Designing a minibinder against a DUF2750 domain-containing protein

The binder covers a mixed surface on its target, a DUF2750 domain-containing protein from Paracoccaceae. Strands supply acidic and aromatic side chains, loops offer backbone groups and small nonpolar patches, and helical residues add charges of both signs.

Target sequence: MKQDYVKNALQAAGFCGIDEDGGVIFARVAAQAPEFRVEAHEGGWRLVLPWNVRPPEEAMEDWNARMGVARMEIRQGEAALVMPWGGAEDLPRWAALAAEAEAHFIRWRRGRRPAEGM

Starting binder, 72 residues: RIVLSEEDLEDFLKYISKEDLEELIREAERALSPEELFNIVMNFRERKGYPRSQTSIFYNMYRVFVEQLFLQ

The two are predicted to dock like this:
């Protein structure tokens, strides 16, 4: 699958910030959303939203038990939300799952309040 | 005013220098809206030359900052 096909699909789905660097395609669901990537994987492509911090294992297990198609995985010591690219038809689902993952993990981050308290 | 938990500080300092983080916090505290704050944080990464692979950690910084400044 060529990078141009992926970039065109992302643009048609209304994503923004679309760019290519080093064979990886970058995009955002919206102007102020986190940047995700589309990467080659096992003869196809996959959608990856890096988290750069590692949520508690309980939070990741809770997410993975409830969400089947987009999974939180550890990649090179860092967490990422990962979903196989099944075609342009999956992009609205990816956007919804990325938003749900953010909301889910914001809840877990709030439990990490400053040591002095609030 | 932005106060980081010990865990957030540890996570962020894996990717950004202490001096740059302090500077970013001072810039972030001047933001008048979540949109301005987002732009401050994302432009900071680019201006300081942090690699694109680190955009997610800067987004996480933005989320922590916006929560403290605007979303109590």
């Amino acid at each position: 699958m060529k990078q141009d096909y992926v970039k065109n699909a992302l643009q048609a789905a209304g994503f923004c910030g679309i760019d290519e660097d080093g064979g990886v395609i970058f995009a955002r669901v919206a102007a102020q959303a986190p940047e995700f990537r589309v990467e080659a994987h096992e003869g196809g492509w996959r959608l990856v939203l890096p988290w750069n911090v590692r949520p508690p294992e309980e939070a990741m297990e809770d997410w993975n038990a409830r969400m089947g198609v987009a999974r939180m995985e550890i990649r090179q010591g860092e967490a990422a939300l990962v979903m196989p690219w099944g075609g342009a038809e999956d992009l609205p689902r990816w956007a919804a799952l990325a938003a749900e993952a953010e909301a889910h993990f914001i809840r877990w981050r709030r439990g990490r309040r400053p040591a002095e308290g609030m | 005013r932005i106060v980081l938990s010990e865990e957030d500080l540890e996570d962020f300092l894996k990717y950004i220098s202490k001096e740059d983080l302090e500077e970013l916090i001072r810039e972030a505290e001047r933001a008048l809206s979540p949109e301005e704050l987002f732009n401050i944080v994302m432009n900071f990464r680019e201006r300081k030359g942090y690699p694109r692979s680190q955009t997610s950690i800067f987004y996480n910084m933005y989320r922590v900052f916006v929560e403290q400044l605007f979303l109590q």

All structures and binding effects here are computed, and none is measured. Each round makes one or more substitutions in the incumbent, the best binder design so far.

1. D11G and E35K come together. Binder Asp11, in helix 1, rests against target Val53, and binder Glu35, in helix 3, against target Gln32. Predicted effect on binding: a large impairment. The variant cannot be placed reliably on the target. Glycine may loosen the helix and lysine reverses a charge, but their effects cannot be separated. The starting design remains the incumbent.

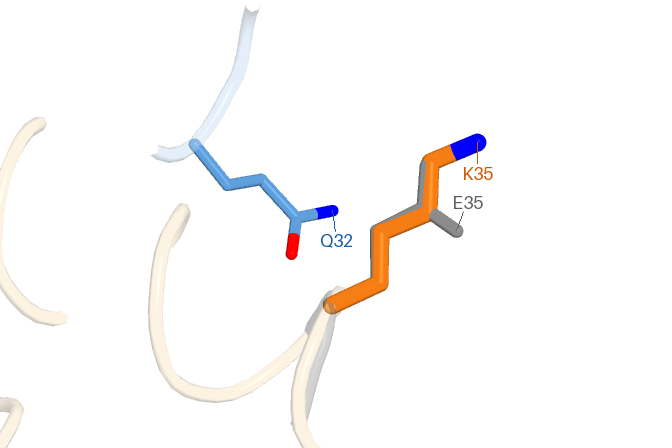
E35K near target Gln32, with the variant laid onto the earlier pose, the old side chain gray, the new one orange and target residues blue. Throughout, dashed lines are the polar contacts of just the one model drawn; a bond that most other predictions lack is treated as absent in the text.

2. F38Y adds a hydroxyl to binder Phe38, a helix 3 residue lying against target Gln32. Once it is in the sequence, affinity is expected to be about unchanged. The tyrosine keeps that contact and hydrogen-bonds to the backbone of target Ala33, while binder Asn60 loses its bond to the backbone of target Trp51. Gain and loss may cancel, and the substitution is not kept.

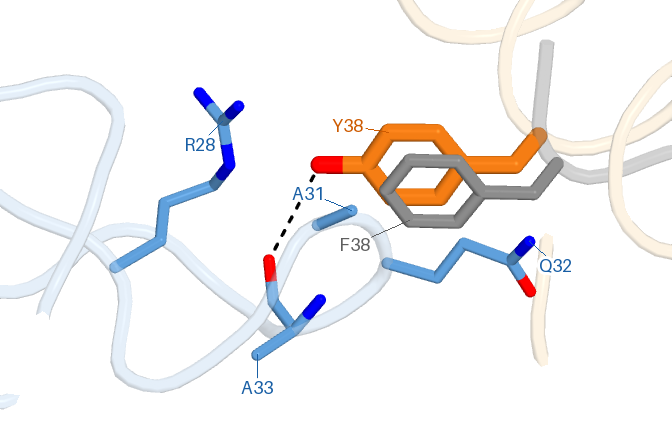
F38Y with target Arg28, Ala31, Gln32 and Ala33.

3. R52V replaces binder Arg52, a loop residue that forms salt bridges with target Asp19 and Glu35 and leans on target Phe26. Predicted affinity for the target: greatly worsened. No dependable binding arrangement emerges, and the incumbent stands. Short, neutral valine can neither reach nor pair with those carboxylates, which probably explains the loss.

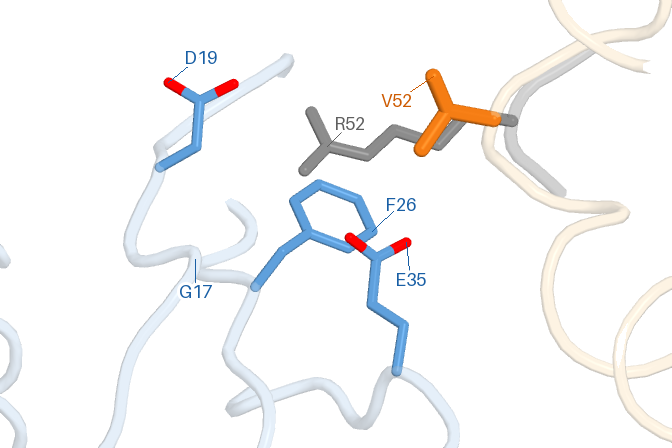
R52V laid onto the earlier pose, with target Gly17, Asp19, Phe26 and Glu35.

4. D11L and E35I put hydrophobic side chains in place of the binder acids that touch target Val53 and Gln32, respectively. Following these substitutions, modelled binding is sharply reduced. The binder's placement becomes uncertain, and both are dropped. Leucine beside a valine looks reasonable, but a paired change cannot show whether it suits that spot by itself.

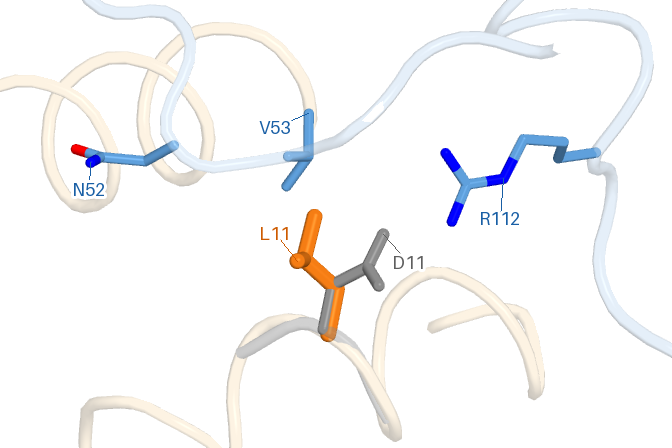
D11L laid onto the earlier pose, with target Asn52, Val53 and Arg112.

5. Y59L alters binder Tyr59 in helix 4, which lies against target Ala33, Pro34 and Glu102 and hydrogen-bonds to that glutamate. The computed verdict is a severe impairment. No trustworthy complex is found, so tyrosine stays. Aromatic faces often stack well on proline, and leucine, with neither ring nor hydroxyl, likely fits this patch poorly.

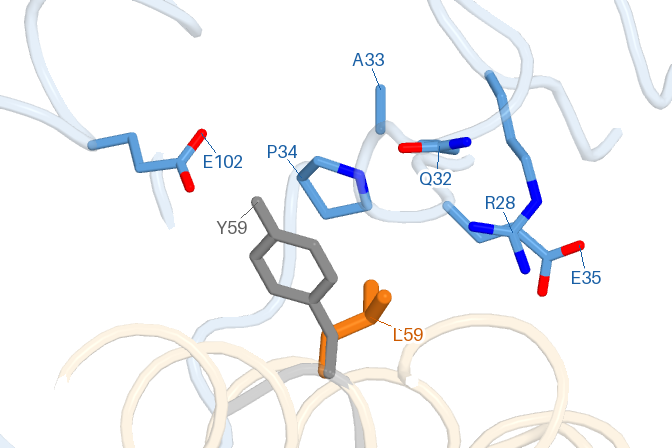
Y59L laid onto the earlier pose, with target Arg28, Gln32, Ala33, Pro34, Glu35 and Glu102.

6. E7L and R63T are paired. Binder Glu7, in helix 1, only grazes target Arg112, while binder Arg63, in helix 4, lies against target Glu102 in a salt bridge. With both in the sequence, affinity is predicted to be higher. Binder Leu7 now rests on target Arg112, and binder Thr63 hydrogen-bonds to target Arg109. Arginine offers a nonpolar stem as well as a polar tip, and using these may outweigh the lost salt bridge. Neither substitution can be credited alone, and both enter the incumbent.

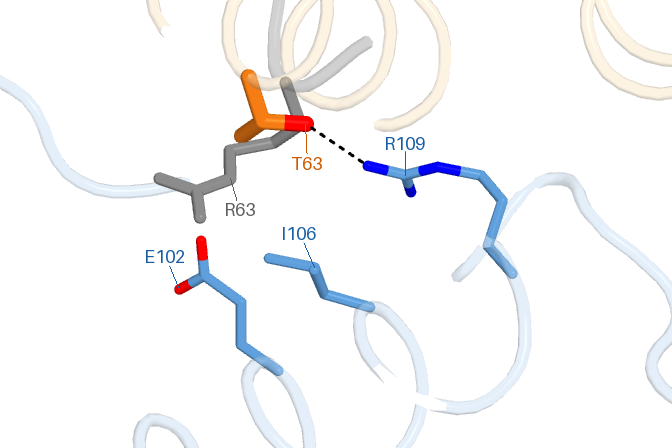
R63T with target Glu102, Ile106 and Arg109.

7. D8F and F38M change binder Asp8, which forms a salt bridge from helix 1 to target Arg112, and binder Phe38, now touching target Ala31 and Gln32. Expected affinity: much worse. The variant has no reliable placement and is set aside. Losing the charge pair, the ring at position 38, or both could be responsible.

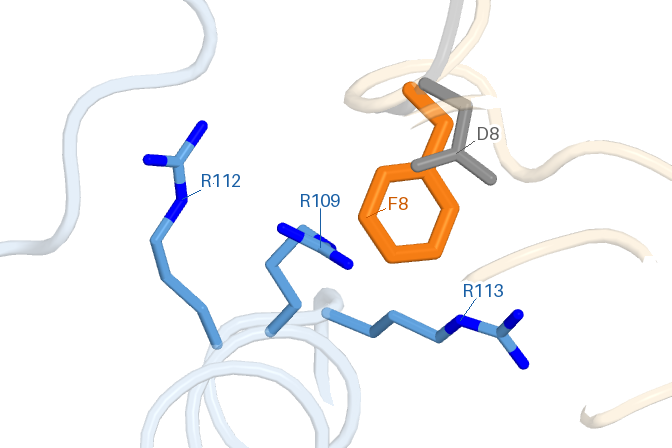
D8F with target Arg109, Arg112 and Arg113.

8. F38L alone replaces the binder ring that meets target Ala31 and Gln32. Following this substitution, predicted binding is greatly reduced. The bound arrangement is uncertain, and the incumbent is unchanged. Since tyrosine is tolerated here and leucine is not, this target loop seems to need a flat aromatic face beyond simple hydrophobicity.

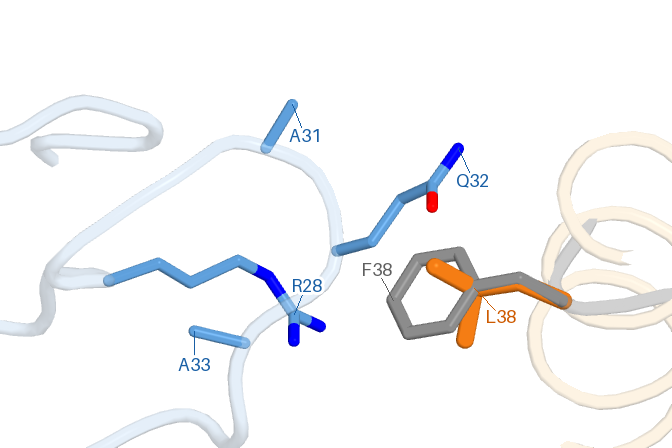
F38L laid onto the earlier pose, with target Arg28, Ala31, Gln32 and Ala33.

9. F38I comes with T55W. Binder Phe38 sits against target Ala31 and Gln32, and binder Thr55, in helix 4, just brushes target Arg28, Glu35 and Asn52. Modelled effect on binding: a major impairment. The binder cannot be positioned with confidence, and neither change is kept. Ring loss at position 38 could suffice as an explanation, so little is learned about tryptophan at 55.

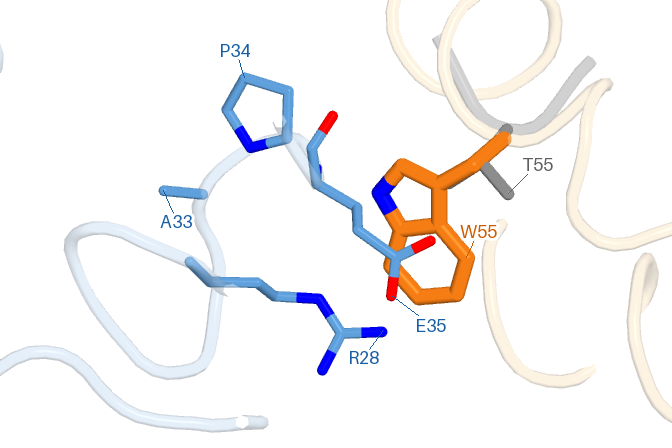
T55W with target Arg28, Ala33, Pro34 and Glu35.

10. N60F changes binder Asn60 in helix 4, which in the incumbent makes only glancing contact with target Trp51, Val53 and Arg109. Once it is in place, affinity is expected to be higher. The ring settles against target Val53 and Arg109, plausibly burying surface that asparagine leaves open. Helix 1 also changes partners: binder Leu7, Asp8 and Asp11 release target Arg112, with Leu7 now resting on target Arg109 and Asp11 forming a salt bridge to it. Binder Ser56 gains contact with target Pro50. N60F joins the incumbent.

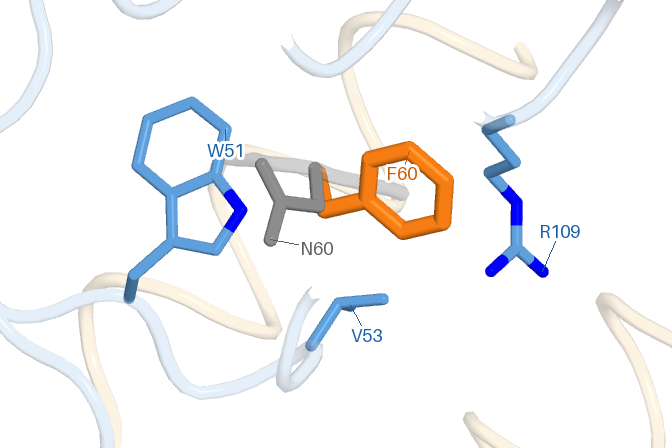
N60F with target Trp51, Val53 and Arg109.

11. Y59R puts a positive charge where binder Tyr59 meets target Ala33, Pro34 and Glu102. Computed affinity for the target: far worse. No credible complex results, and tyrosine is retained. Arginine could in principle pair with the glutamate, but a flexible, charged chain is apparently a poor substitute for a ring over alanine and proline.

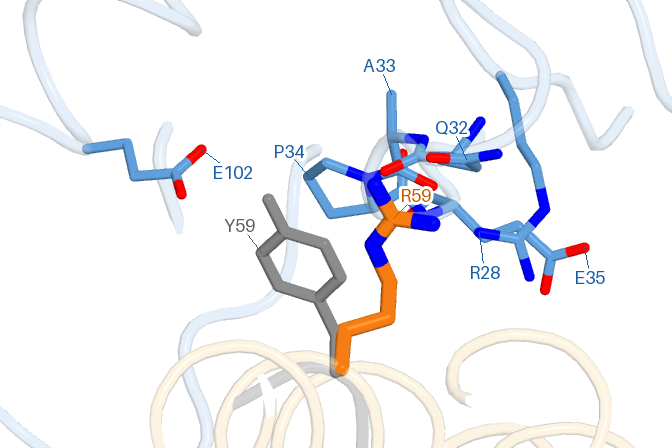
Y59R laid onto the earlier pose, with target Arg28, Gln32, Ala33, Pro34, Glu35 and Glu102.

12. Y59R and F60M replace neighboring binder rings, Tyr59 on target Ala33, Pro34 and Glu102, and Phe60 on target Val53 and Arg109. Following the pair, modelled binding is strongly reduced. Placement is again unreliable, and the incumbent holds. Y59R does comparable harm alone, so methionine at 60 cannot be judged.

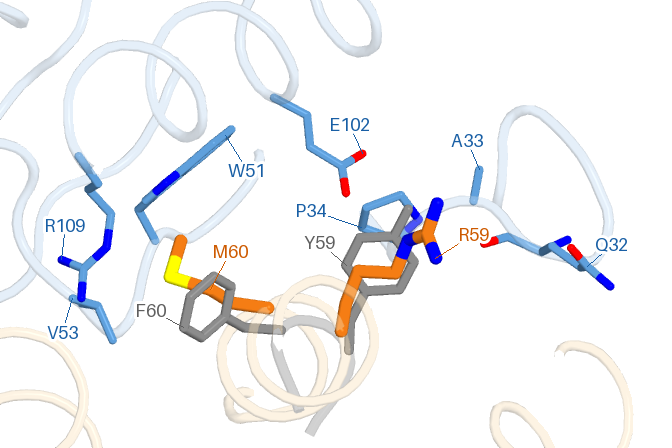
Y59R and F60M with target Gln32, Ala33, Pro34, Trp51, Val53, Glu102 and Arg109.

13. F38T puts a small polar residue in place of binder Phe38, currently against target Gln32. The prediction for binding is a large impairment. Threonine still touches that glutamine, but binder Glu35 no longer does. Binder Ser56 also loses its packing against target Pro50, while binder Thr55 gains contact with target Glu35. The smaller side chain may let the interface shift, consistent with a need for a ring here. Phenylalanine stays.

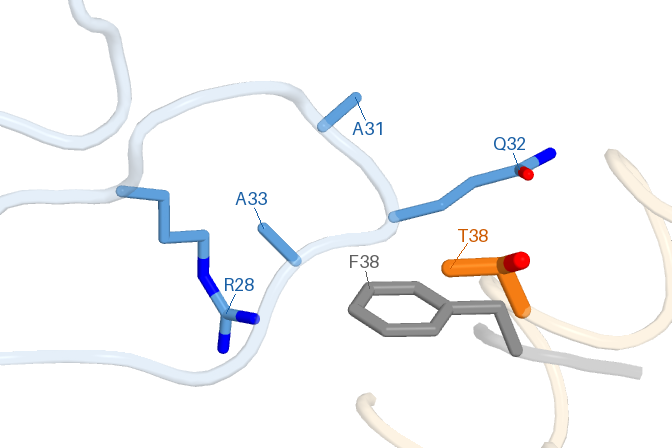
F38T with target Arg28, Ala31, Gln32 and Ala33.

14. T55K lengthens binder Thr55, which scarcely reaches target Arg28, Glu35 and Asn52. With lysine in the sequence, predicted affinity is higher. It lies along target Glu35 and forms a salt bridge with it, probably reinforcing the hold of binder Arg52 on the same acidic patch. Binder Asp11 gains contact with target Val53, and binder Ser56 moves its packing from target Pro50 to Trp51. T55K is carried forward.

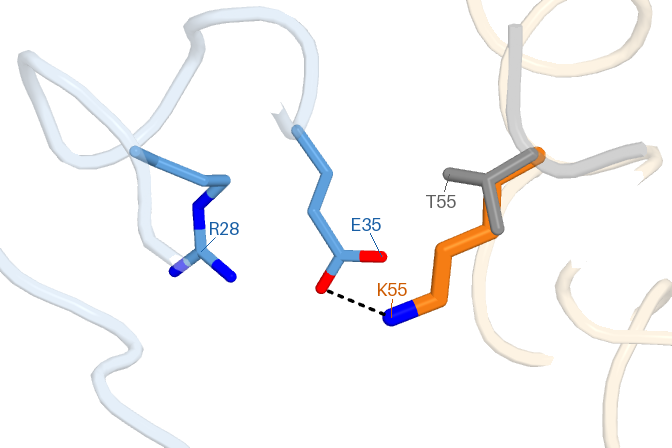
T55K with target Arg28 and Glu35.

15. F12M and Y59H change binder Phe12, a helix 1 residue without persistent target contact, and binder Tyr59, now resting on target Ala33 and Pro34. Modelled affinity: greatly worsened. Histidine keeps those contacts and adds a hydrogen bond to the backbone of target Gln32, while methionine makes no lasting contact. The contacts do not explain the loss, which might reflect the smaller, more polar ring or disturbed packing within the binder. Both substitutions are dropped.

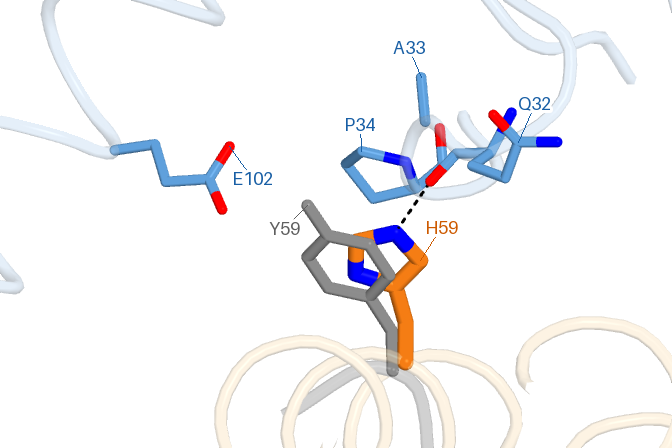
Y59H with target Gln32, Ala33, Pro34 and Glu102.

16. Y59I places a branched aliphatic side chain where binder Tyr59 covers target Ala33 and Pro34. Following it, computed binding is much reduced. No reliable bound arrangement appears, and the incumbent stands. As with leucine and arginine, the likely deficit is the broad aromatic face.

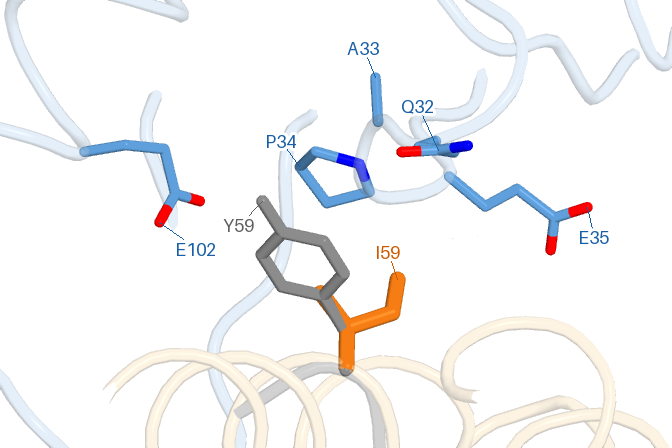
Y59I laid onto the earlier pose, with target Gln32, Ala33, Pro34, Glu35 and Glu102.

The best design is the incumbent from round 14, carrying E7L, T55K, N60F and R63T. It is predicted to bind far better than the start, and its interface is modelled with confidence.

Final binder: RIVLSELDLEDFLKYISKEDLEELIREAERALSPEELFNIVMNFRERKGYPRSQKSIFYFMYTVFVEQLFLQ

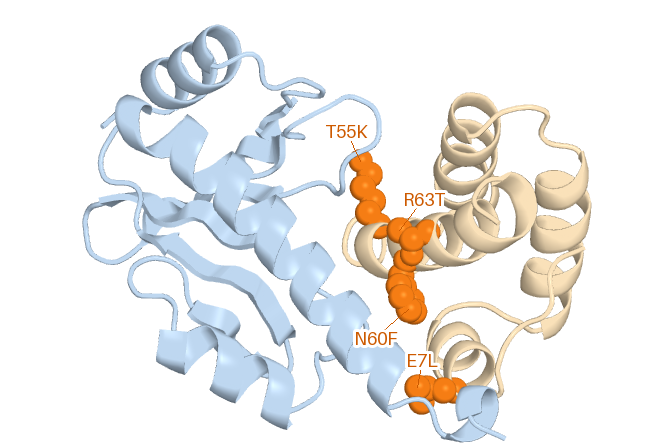
The final complex, with the target pale blue, the binder pale orange and side chains that differ from the start as orange spheres.

The predictions favor long, positive side chains facing the target's acidic patch: binder Arg52 at target Asp19 and Glu35, and binder Lys55 at the same glutamate. They also favor aromatic rings over the target's loops: phenylalanine or tyrosine at binder position 38 against target Gln32, tyrosine at 59 over target Ala33 and Pro34, and phenylalanine at 60 against target Val53 and the helical Arg109.

Around the target's arginines, the favored design mixes nonpolar and acidic groups. Binder Leu7, adopted together with Thr63, lies against target Arg109, binder Asp8 and Asp11 pair with that arginine, and binder Glu67 pairs with target Arg110. Binder Tyr15, Ser53, Ser56 and Ile57 hydrogen-bond with target Asn52, with backbone groups taking part, although no round tests them.

The predictions argue against trading the ring at binder position 38 or 59 for a nonaromatic side chain, even a hydrophobic one, and against a short, neutral residue at 52. Replacing the binder's acids at 8, 11 and 35 also looks risky, though that evidence comes only from paired substitutions.